Biochemist: How does the starting design, a 72-residue minibinder, sit on its target, an HK97 gp10 family phage protein from Mycobacteriaceae?

The target is: MPSAHLIRDIETHRVPEKVLLSPRLGAHLLAEAQEVVQLYQARVAKRTGRLAASASAHVQIGGHKHDRLIGKVVVGTGVDYAALHEFGAPSNPARQAAKDLAEAVAAWKGSR

The starting binder is: QNKPFEEVTAEDFDRYMDMLIERVEERGDRPKAFEAVIELDGVMLIAEAKSGRTFRIRIDKNGTRMSEEEPQ

The predicted pose of the binder on its target:
Amino acid sequence: MPSAHLIRDIETHRVPEKVLLSPRLGAHLLAEAQEVVQLYQARVAKRTGRLAASASAHVQIGGHKHDRLIGKVVVGTGVDYAALHEFGAPSNPARQAAKDLAEAVAAWKGSR
Amino acid sequence: QNKPFEEVTAEDFDRYMDMLIERVEERGDRPKAFEAVIELDGVMLIAEAKSGRTFRIRIDKNGTRMSEEEPQ
């Protein structure tokens, strides 16, 4: 019988739709997205608690065909400077992008 | 580059962010929001510009692709 650990190894283009919408997959994706949130928070907490506190994760239906669960990480809700922090000010070379969410995703991927 | 998810490095993610920033600038726009989407077989990085236009880099087992959509 396949275990929960085998879901990650199955080729997704051949996975039955009921698995793609299953509560078990939802819990897995939420846990993965929450790990990204934790990595993001570890990167930004030293500078700004508001930005760190603004990070959240949830699960919703998505994908190209809106036929599968996805984990979503959102940062910066209610923080006016969040976009400037992540992307920088392109017209001002002294204000470089911090890329904290992108780096959190990269760190998450590298731990897998 | 058209790298599948398993081949993407941390350096690639840094470059993908630069591509998103550059694309927003090319439209004369400014970033407003940023999200990451975790999928079963990959990830997607999404920047929303102040115009409502979205810029996406999707990275999965089939490769890496950038796209953009007009505001709804």
């Amino acid at each position: 019988m396949p275990s929960a650990h085998l879901i990650r190894d199955i080729e997704t283009h051949r996975v039955p739709e009921k698995v793609l919408l299953s509560p078990r997959l939802g819990a897995h994706l939420l846990a993965e997205a929450q790990e990204v949130v934790q990595l993001y928070q570890a990167r930004v907490a030293k500078r700004t608690g508001r930005l760190a506190a603004s990070a959240s994760a949830h699960v919703q239906i998505g994908g190209h065909k809106h036929d599968r669960l996805i984990g979503k990480v959102v940062v910066g809700t209610g923080v006016d400077y969040a976009a400037l922090h992540e992307f920088g000010a392109p017209s001002n070379p002294a204000r470089q992008a911090a890329k904290d969410l992108a780096e959190a995703v990269a760190a998450w991927k590298g731990s897998r | 580059q058209n790298k599948p998810f398993e081949e993407v490095t941390a350096e690639d993610f840094d470059r993908y962010m630069d591509m998103l920033i550059e694309r927003v600038e090319e439209r004369g726009d400014r970033p407003k929001a940023f999200e990451a989407v975790i999928e079963l077989d990959g990830v997607m990085l999404i920047a929303e510009a102040k115009s409502g236009r979205t810029f996406r880099i999707r990275i999965d087992k089939n490769g890496t692709r950038m796209s953009e959509e007009e505001p709804q």

Structural biologist: Every structure and every rise, fall or lack of change in affinity here is a computational estimate, not a measurement. The binder's first strand pairs with a target strand, its A36 and I38 making backbone hydrogen bonds to target V73 and G71. From its first helix, F13 and M17 rest against the target helix bearing A102 and V105, while D14 and D18 form salt bridges with target K99. Its N-terminal loop meets target W108 and K109, and several of its nonpolar side chains surround target F87.

Biochemist: With that as the incumbent, what does the step F5Q/I21M/K32W do?

Structural biologist: Predicted affinity decreases sharply. In the binder's N-terminal loop, F5 lies against target W108 and K109; glutamine loses the tryptophan contact and a backbone hydrogen bond to K109. Binder M21 still meets target F87, and W32, like the lysine, only grazes target A83. Losing the aromatic contact is a plausible cause, but the mutations are not separated.

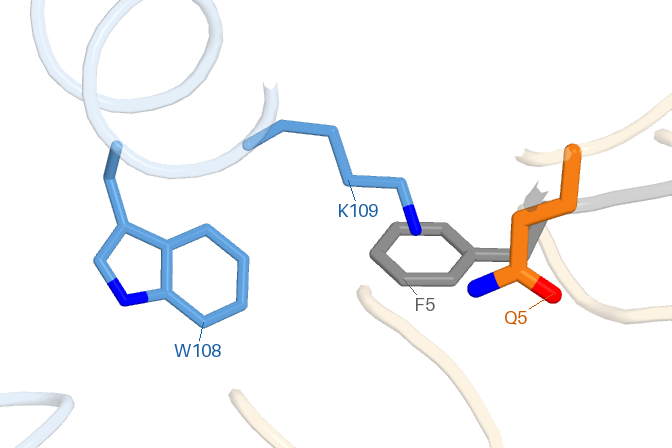
F5Q is shown beside target W108 and K109, with the old side chain gray, the new one orange and target residues blue. These views use one predicted model apiece and draw its polar contacts as dashes; the discussion ignores those that don't recur across predictions.

Biochemist: What about F13Y/F34N/I38K, in the first helix and strand?

Structural biologist: It is predicted to be very damaging, and the binder docks differently. Binder residue 13 leaves target V105, A106 and K109 for R47, T48 and H85. Binder N34 lacks the phenylalanine's packing against target F87 and L101, and K38 pairs with target V73 instead of G71. Making three hydrophobic contact residues more polar probably undermines the original arrangement.

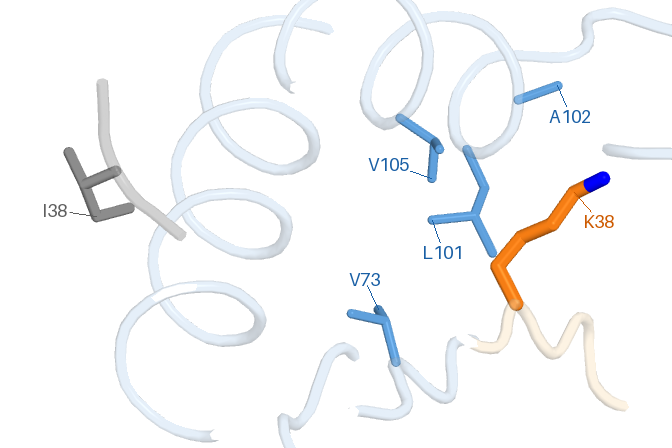
I38K is shown with target V73, L101, A102 and V105, the old binder laid onto the new pose.

Biochemist: And D14E alone, in the first helix?

Structural biologist: That is predicted to be tolerated, with no real gain, so the incumbent stays. The longer side chain touches target K99 and E103, loses the salt bridge to K99 and remains near the like charge of E103. That bridge appears dispensable.

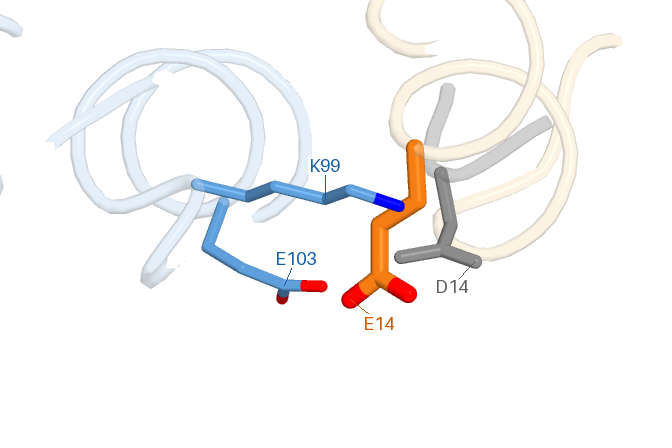
D14E is shown with target K99 and E103.

Biochemist: How does E35T/L40P/K61E fare?

Structural biologist: Predicted affinity decreases. On the binder's first strand, threonine gives up E35's salt bridge to target K72 and its contact with V74. In the following loop, proline sits more closely against target L20 and L25 than leucine does, and binder D41 gains a salt bridge to target R68. Binder E61 hardly reaches the target. The added contacts do not compensate, and the responsible mutation is unclear.

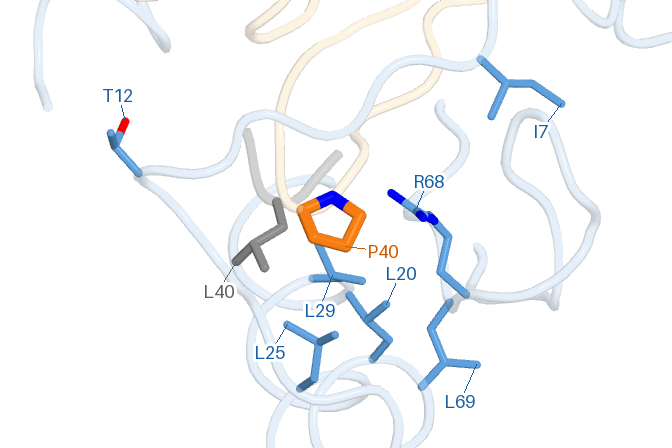
L40P is shown among target I7, T12, L20, L25, L29, R68 and L69.

Biochemist: What happens with I21L/A36R/K61R?

Structural biologist: The step is predicted to be severely damaging, and no reliable complex emerges. In the incumbent, binder I21 touches target F87, and A36 faces target L101 from the paired strand. The other two mutations are conservative, so I suspect the arginine at 36, which brings a charge into nonpolar surroundings.

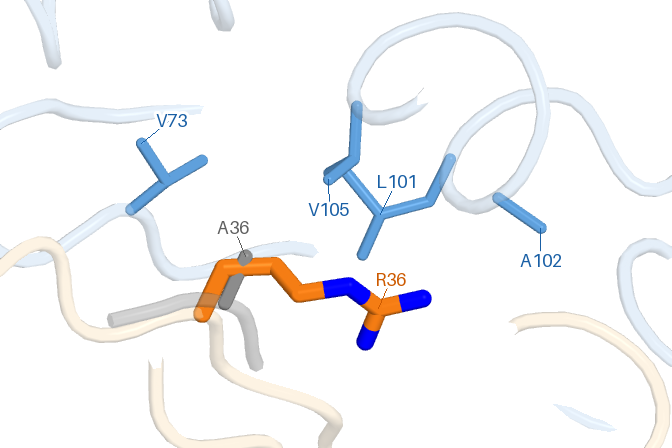
A36R is shown with target V73, L101, A102 and V105.

Biochemist: And F34V/E35L/K61E?

Structural biologist: Predicted affinity increases, and this becomes the incumbent. On the first strand, V34 retains the phenylalanine's contacts with target E86, F87 and L101 and adds A83. Binder L35 lies against target K72 without the former salt bridge; leucine may suit the hydrocarbon stem of that lysine. Binder V24 also gains contact with target F87. Loop residue E61 has no consistent target partner, so the strand mutations are likelier contributors, although neither is isolated.

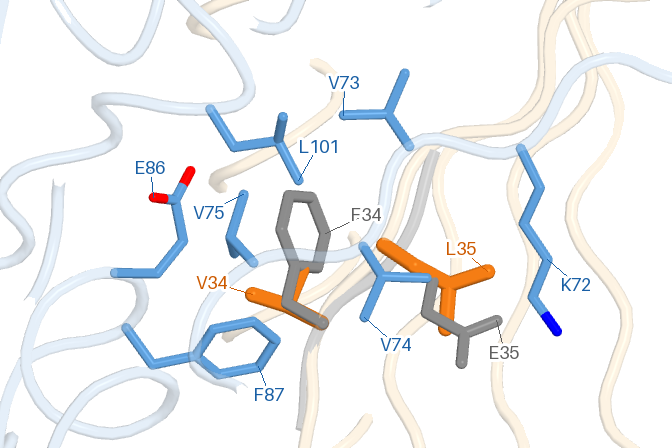
F34V and E35L are shown with target K72, V73, V74, V75, E86, F87 and L101.

Biochemist: From there, what does F5I/V8D/L45S do?

Structural biologist: Predicted affinity decreases steeply, and the binder cannot be placed with confidence. In the incumbent, loop residues F5 and V8 hold target K109 through backbone hydrogen bonds, while second-strand L45 only brushes target V105. Polar replacements at 8 and 45 might disturb the binder's own packing.

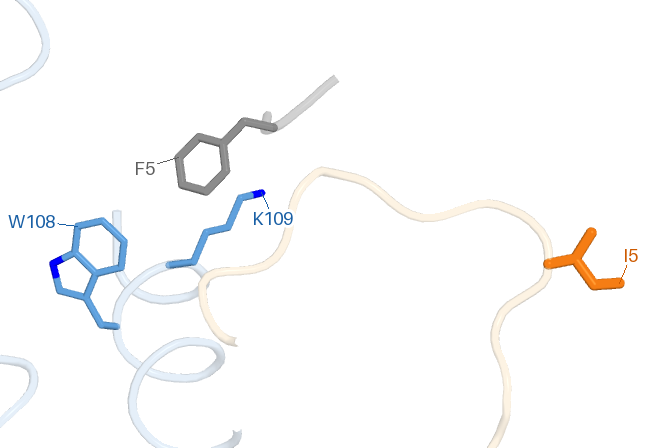
F5I is shown with target W108 and K109, the variant laid onto the incumbent's pose.

Biochemist: What of A33I/D41S/A47I?

Structural biologist: It is predicted to be strongly damaging. Binder residue 33 stays at the fringe, and 41 has no steady partner before or after. On the second strand, I47 touches target F87 as alanine does, but binder V24 loses F87 and M17 loses target E86 and K99. Extra bulk may displace the first helix, despite a new backbone bond from binder V34 to target V75.

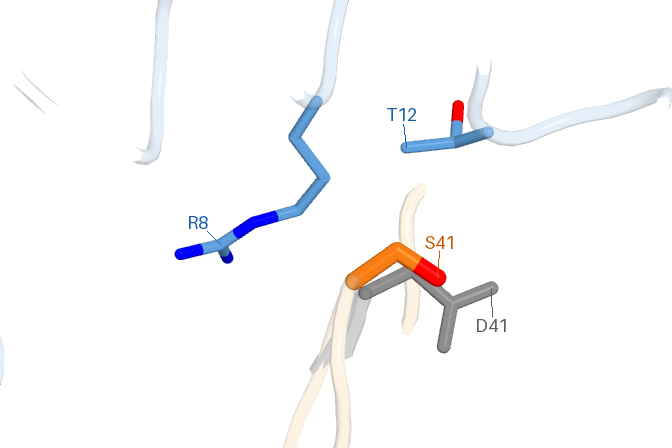
D41S is shown with target R8 and T12.

Biochemist: How about A36G/L40V/D41L?

Structural biologist: There is a large decrease in predicted affinity, with no trustworthy pose to inspect. Glycine removes the methyl group that meets target L101 and could loosen the paired strand. The loop mutations alter binder L40, which touches target I7 in the incumbent, and remove a neighboring charge, so they may contribute too.

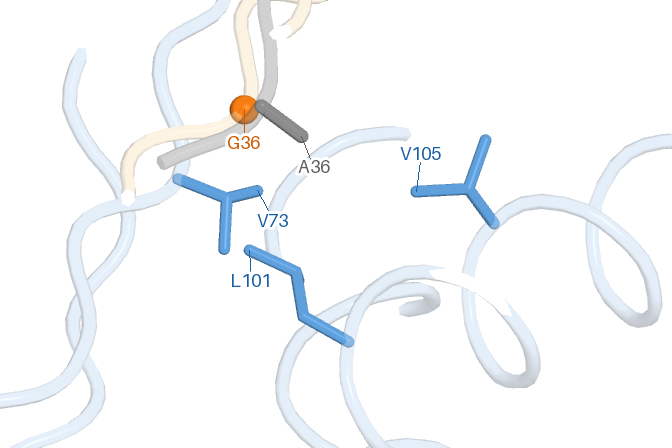
A36G is shown with target V73, L101 and V105.

Biochemist: What does V8A/D18E/E25R give?

Structural biologist: Predicted affinity is essentially unchanged, and the incumbent remains. Binder residue 8 bonds to target K109 through its backbone, which alanine preserves. In the first helix, E18 keeps the salt bridge to target K99, and residue 25 touches target P90 with either charge. Each replacement seems able to do the old job.

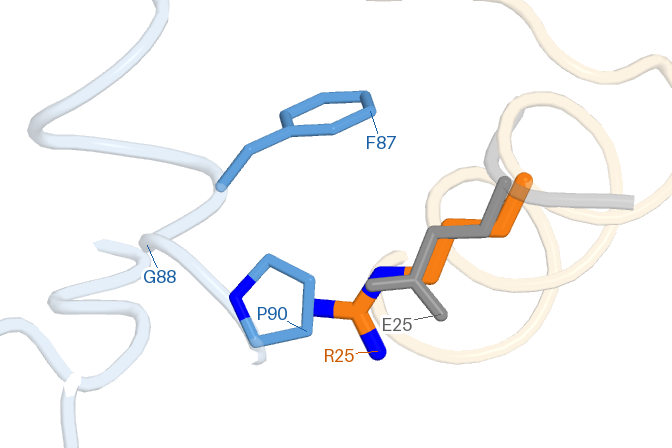
E25R is shown with target F87, G88 and P90.

Biochemist: And the loop mutations E6Q/V8Y/P31M?

Structural biologist: Together they are predicted to be highly damaging. Binder residues 6 and 8 keep their backbone bonds to target K109. Methionine at 31 retains target F87 but loses A83, and binder V24 loses F87. These modest changes do not explain so large a drop, though proline's rigidity may matter.

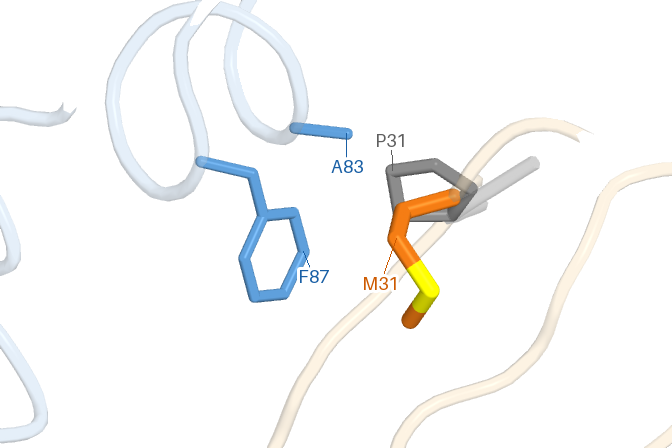
P31M is shown with target A83 and F87.

Biochemist: What follows from D14V/M17F/L35E?

Structural biologist: Predicted affinity decreases. Valine at 14 drops the salt bridge to target K99, while phenylalanine at 17 has the same partners as methionine. Glutamate at 35 restores the bridge to target K72, yet the contacts of binder V24 with target F87 and binder I38 with target E32 disappear. This fits a preference for leucine at 35 without proving it.

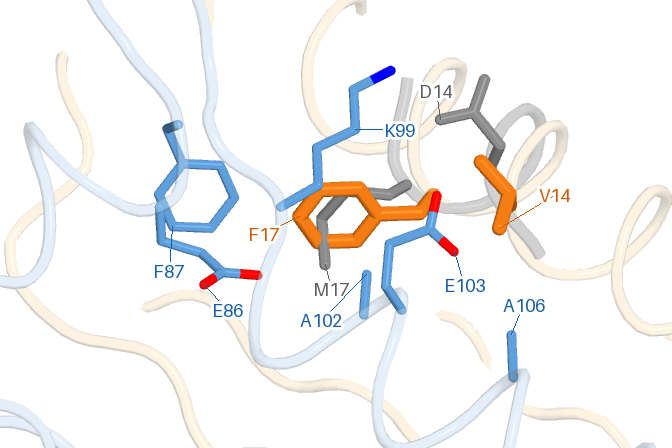
M17F and D14V are shown with target E86, F87, K99, A102, E103 and A106.

Biochemist: How does F13K/L40R/A47L compare?

Structural biologist: It is predicted to be very damaging, leaving no dependable docking. The incumbent's F13 covers target V105 and A106, a nonpolar patch that lysine probably suits poorly. Arginine also replaces the leucine touching target I7, and residue 47 grows beside target F87. Any of these could be responsible.

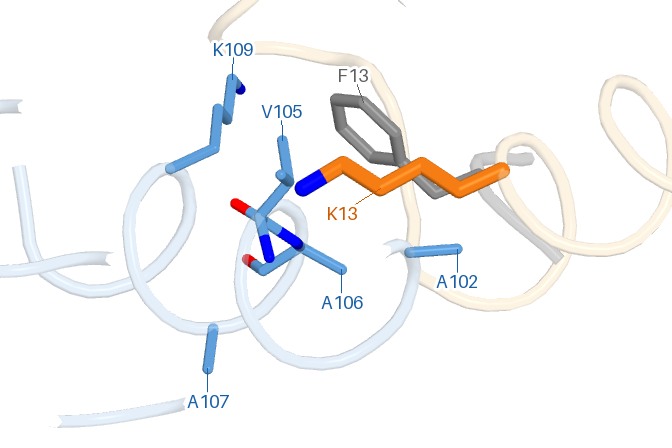
F13K is shown with target A102, V105, A106, A107 and K109, the variant laid onto the incumbent's pose.

Biochemist: What about just A10V, in the first helix?

Structural biologist: Predicted affinity decreases. Alanine scarcely reaches target A106, whereas valine rests against it. That added contact does not explain the loss; perhaps the branched side chain crowds the junction or suits the helix less well.

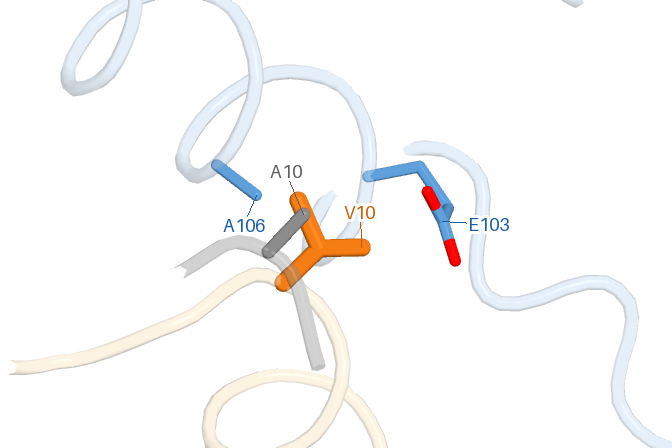
A10V is shown with target E103 and A106.

Biochemist: And E39D, at the end of the first strand?

Structural biologist: It is predicted to be tolerated but is not carried forward. The shorter side chain largely withdraws from target I70, and binder I38 loses target A33, while binder D41 gains a salt bridge to target R68. These changes may offset each other.

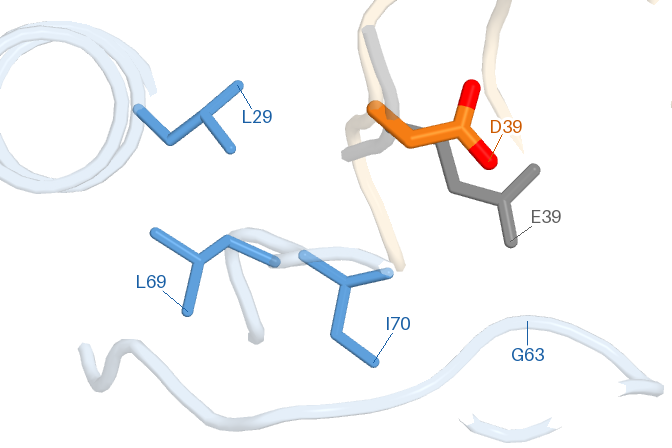
E39D is shown with target L29, G63, L69 and I70.

Biochemist: What does A36F do on that strand?

Structural biologist: It is predicted to be advantageous and becomes the incumbent. Alanine's side chain reaches only target L101. Phenylalanine reaches target V36, L101, V105 and W108 while keeping the backbone bond to V73, apparently filling a hydrophobic pocket between the target's helices. The pose shifts: binder F13 gains target A102, and M17 gains target A98 and L101 while leaving E86, although binder F5 loses target W108. Here a single mutation earns the credit.

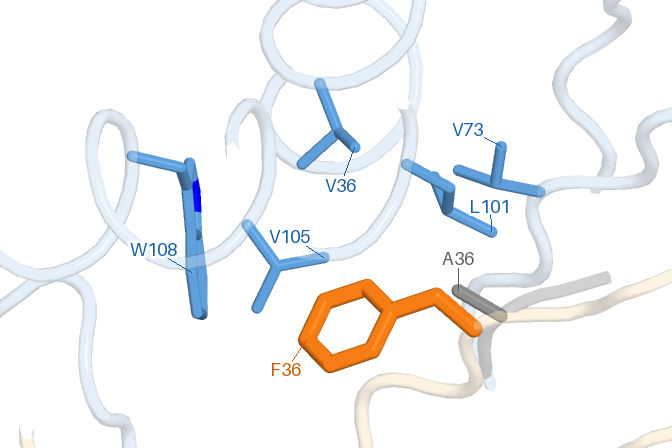
A36F is shown with target V36, V73, L101, V105 and W108.

Biochemist: And D14A/M17S/P31A on that background?

Structural biologist: Predicted affinity holds about level, so the incumbent stays. Alanine at 14 trades the salt bridge to target K99 for a backbone hydrogen bond, serine loses methionine's packing against target A98, L101 and A102, and residue 31 moves from target T77 and A94 to F87. The pose shifts again, with binder D18 switching from target R95 to K99 and binder F5 regaining target W108, which may compensate.

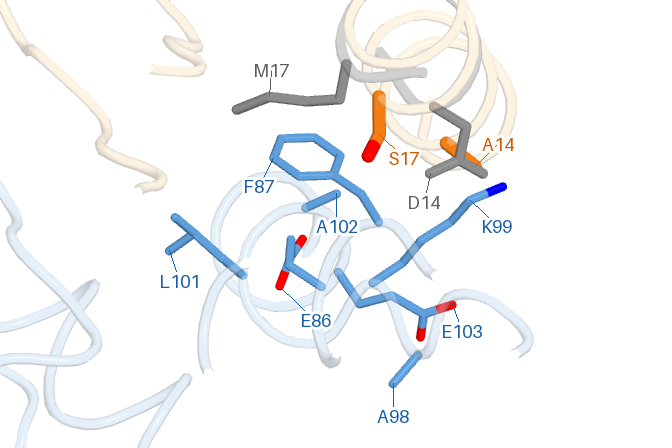
M17S and D14A are shown with target E86, F87, A98, K99, L101, A102 and E103.

Biochemist: Which design is best overall?

Structural biologist: The one carrying F34V/E35L/A36F/K61E. Its predicted affinity is far above the starting design's, and its interface is modelled with confidence.

Its sequence is: QNKPFEEVTAEDFDRYMDMLIERVEERGDRPKAVLFVIELDGVMLIAEAKSGRTFRIRIDENGTRMSEEEPQ

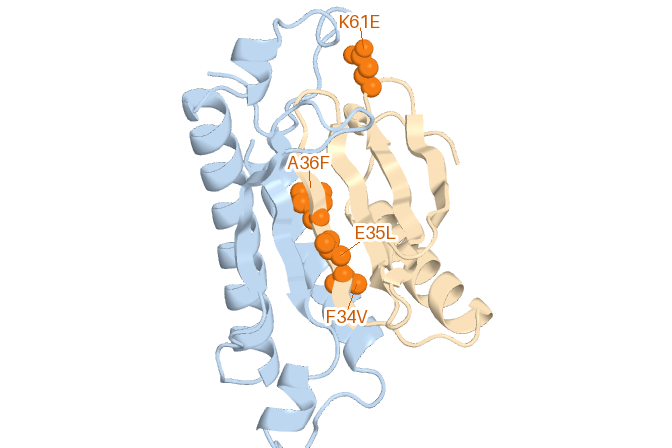
The whole final complex is shown with the target pale blue, the binder pale orange and side chains that differ from the start as orange spheres.

Biochemist: So what does this target want from a binder?

Structural biologist: The predictions favor a strand that pairs with the target's, binder residues 32, 34, 36 and 38 bonding to the backbone of target T77, V75, V73 and G71. The clearest side-chain preference is phenylalanine at 36, facing target V36, L101, V105 and W108. Around it they favor nonpolar binder residues: V34 against target V75 and L101, L35 along target K72 and V74, I38 against target A33 and W108, and F13 over target V105 and A106. Support for those comes from combined mutations.

At the edges, the binder's N-terminal backbone holds target K109, and its acidic D14, D18, E25 and D41 meet target K99, R95 and R68. Binder positions 14, 17, 18, 25 and 39 accept some substitutions, so individual salt bridges seem secondary.

The predictions disfavor valine at binder position 10 and, with less certain attribution, charges at 13, 36 or 38, glycine at 36, bulk at 47 and loss of the ring at 5. They favor added hydrophobic bulk where the target appears to have a pocket for it, with the strand pairing intact.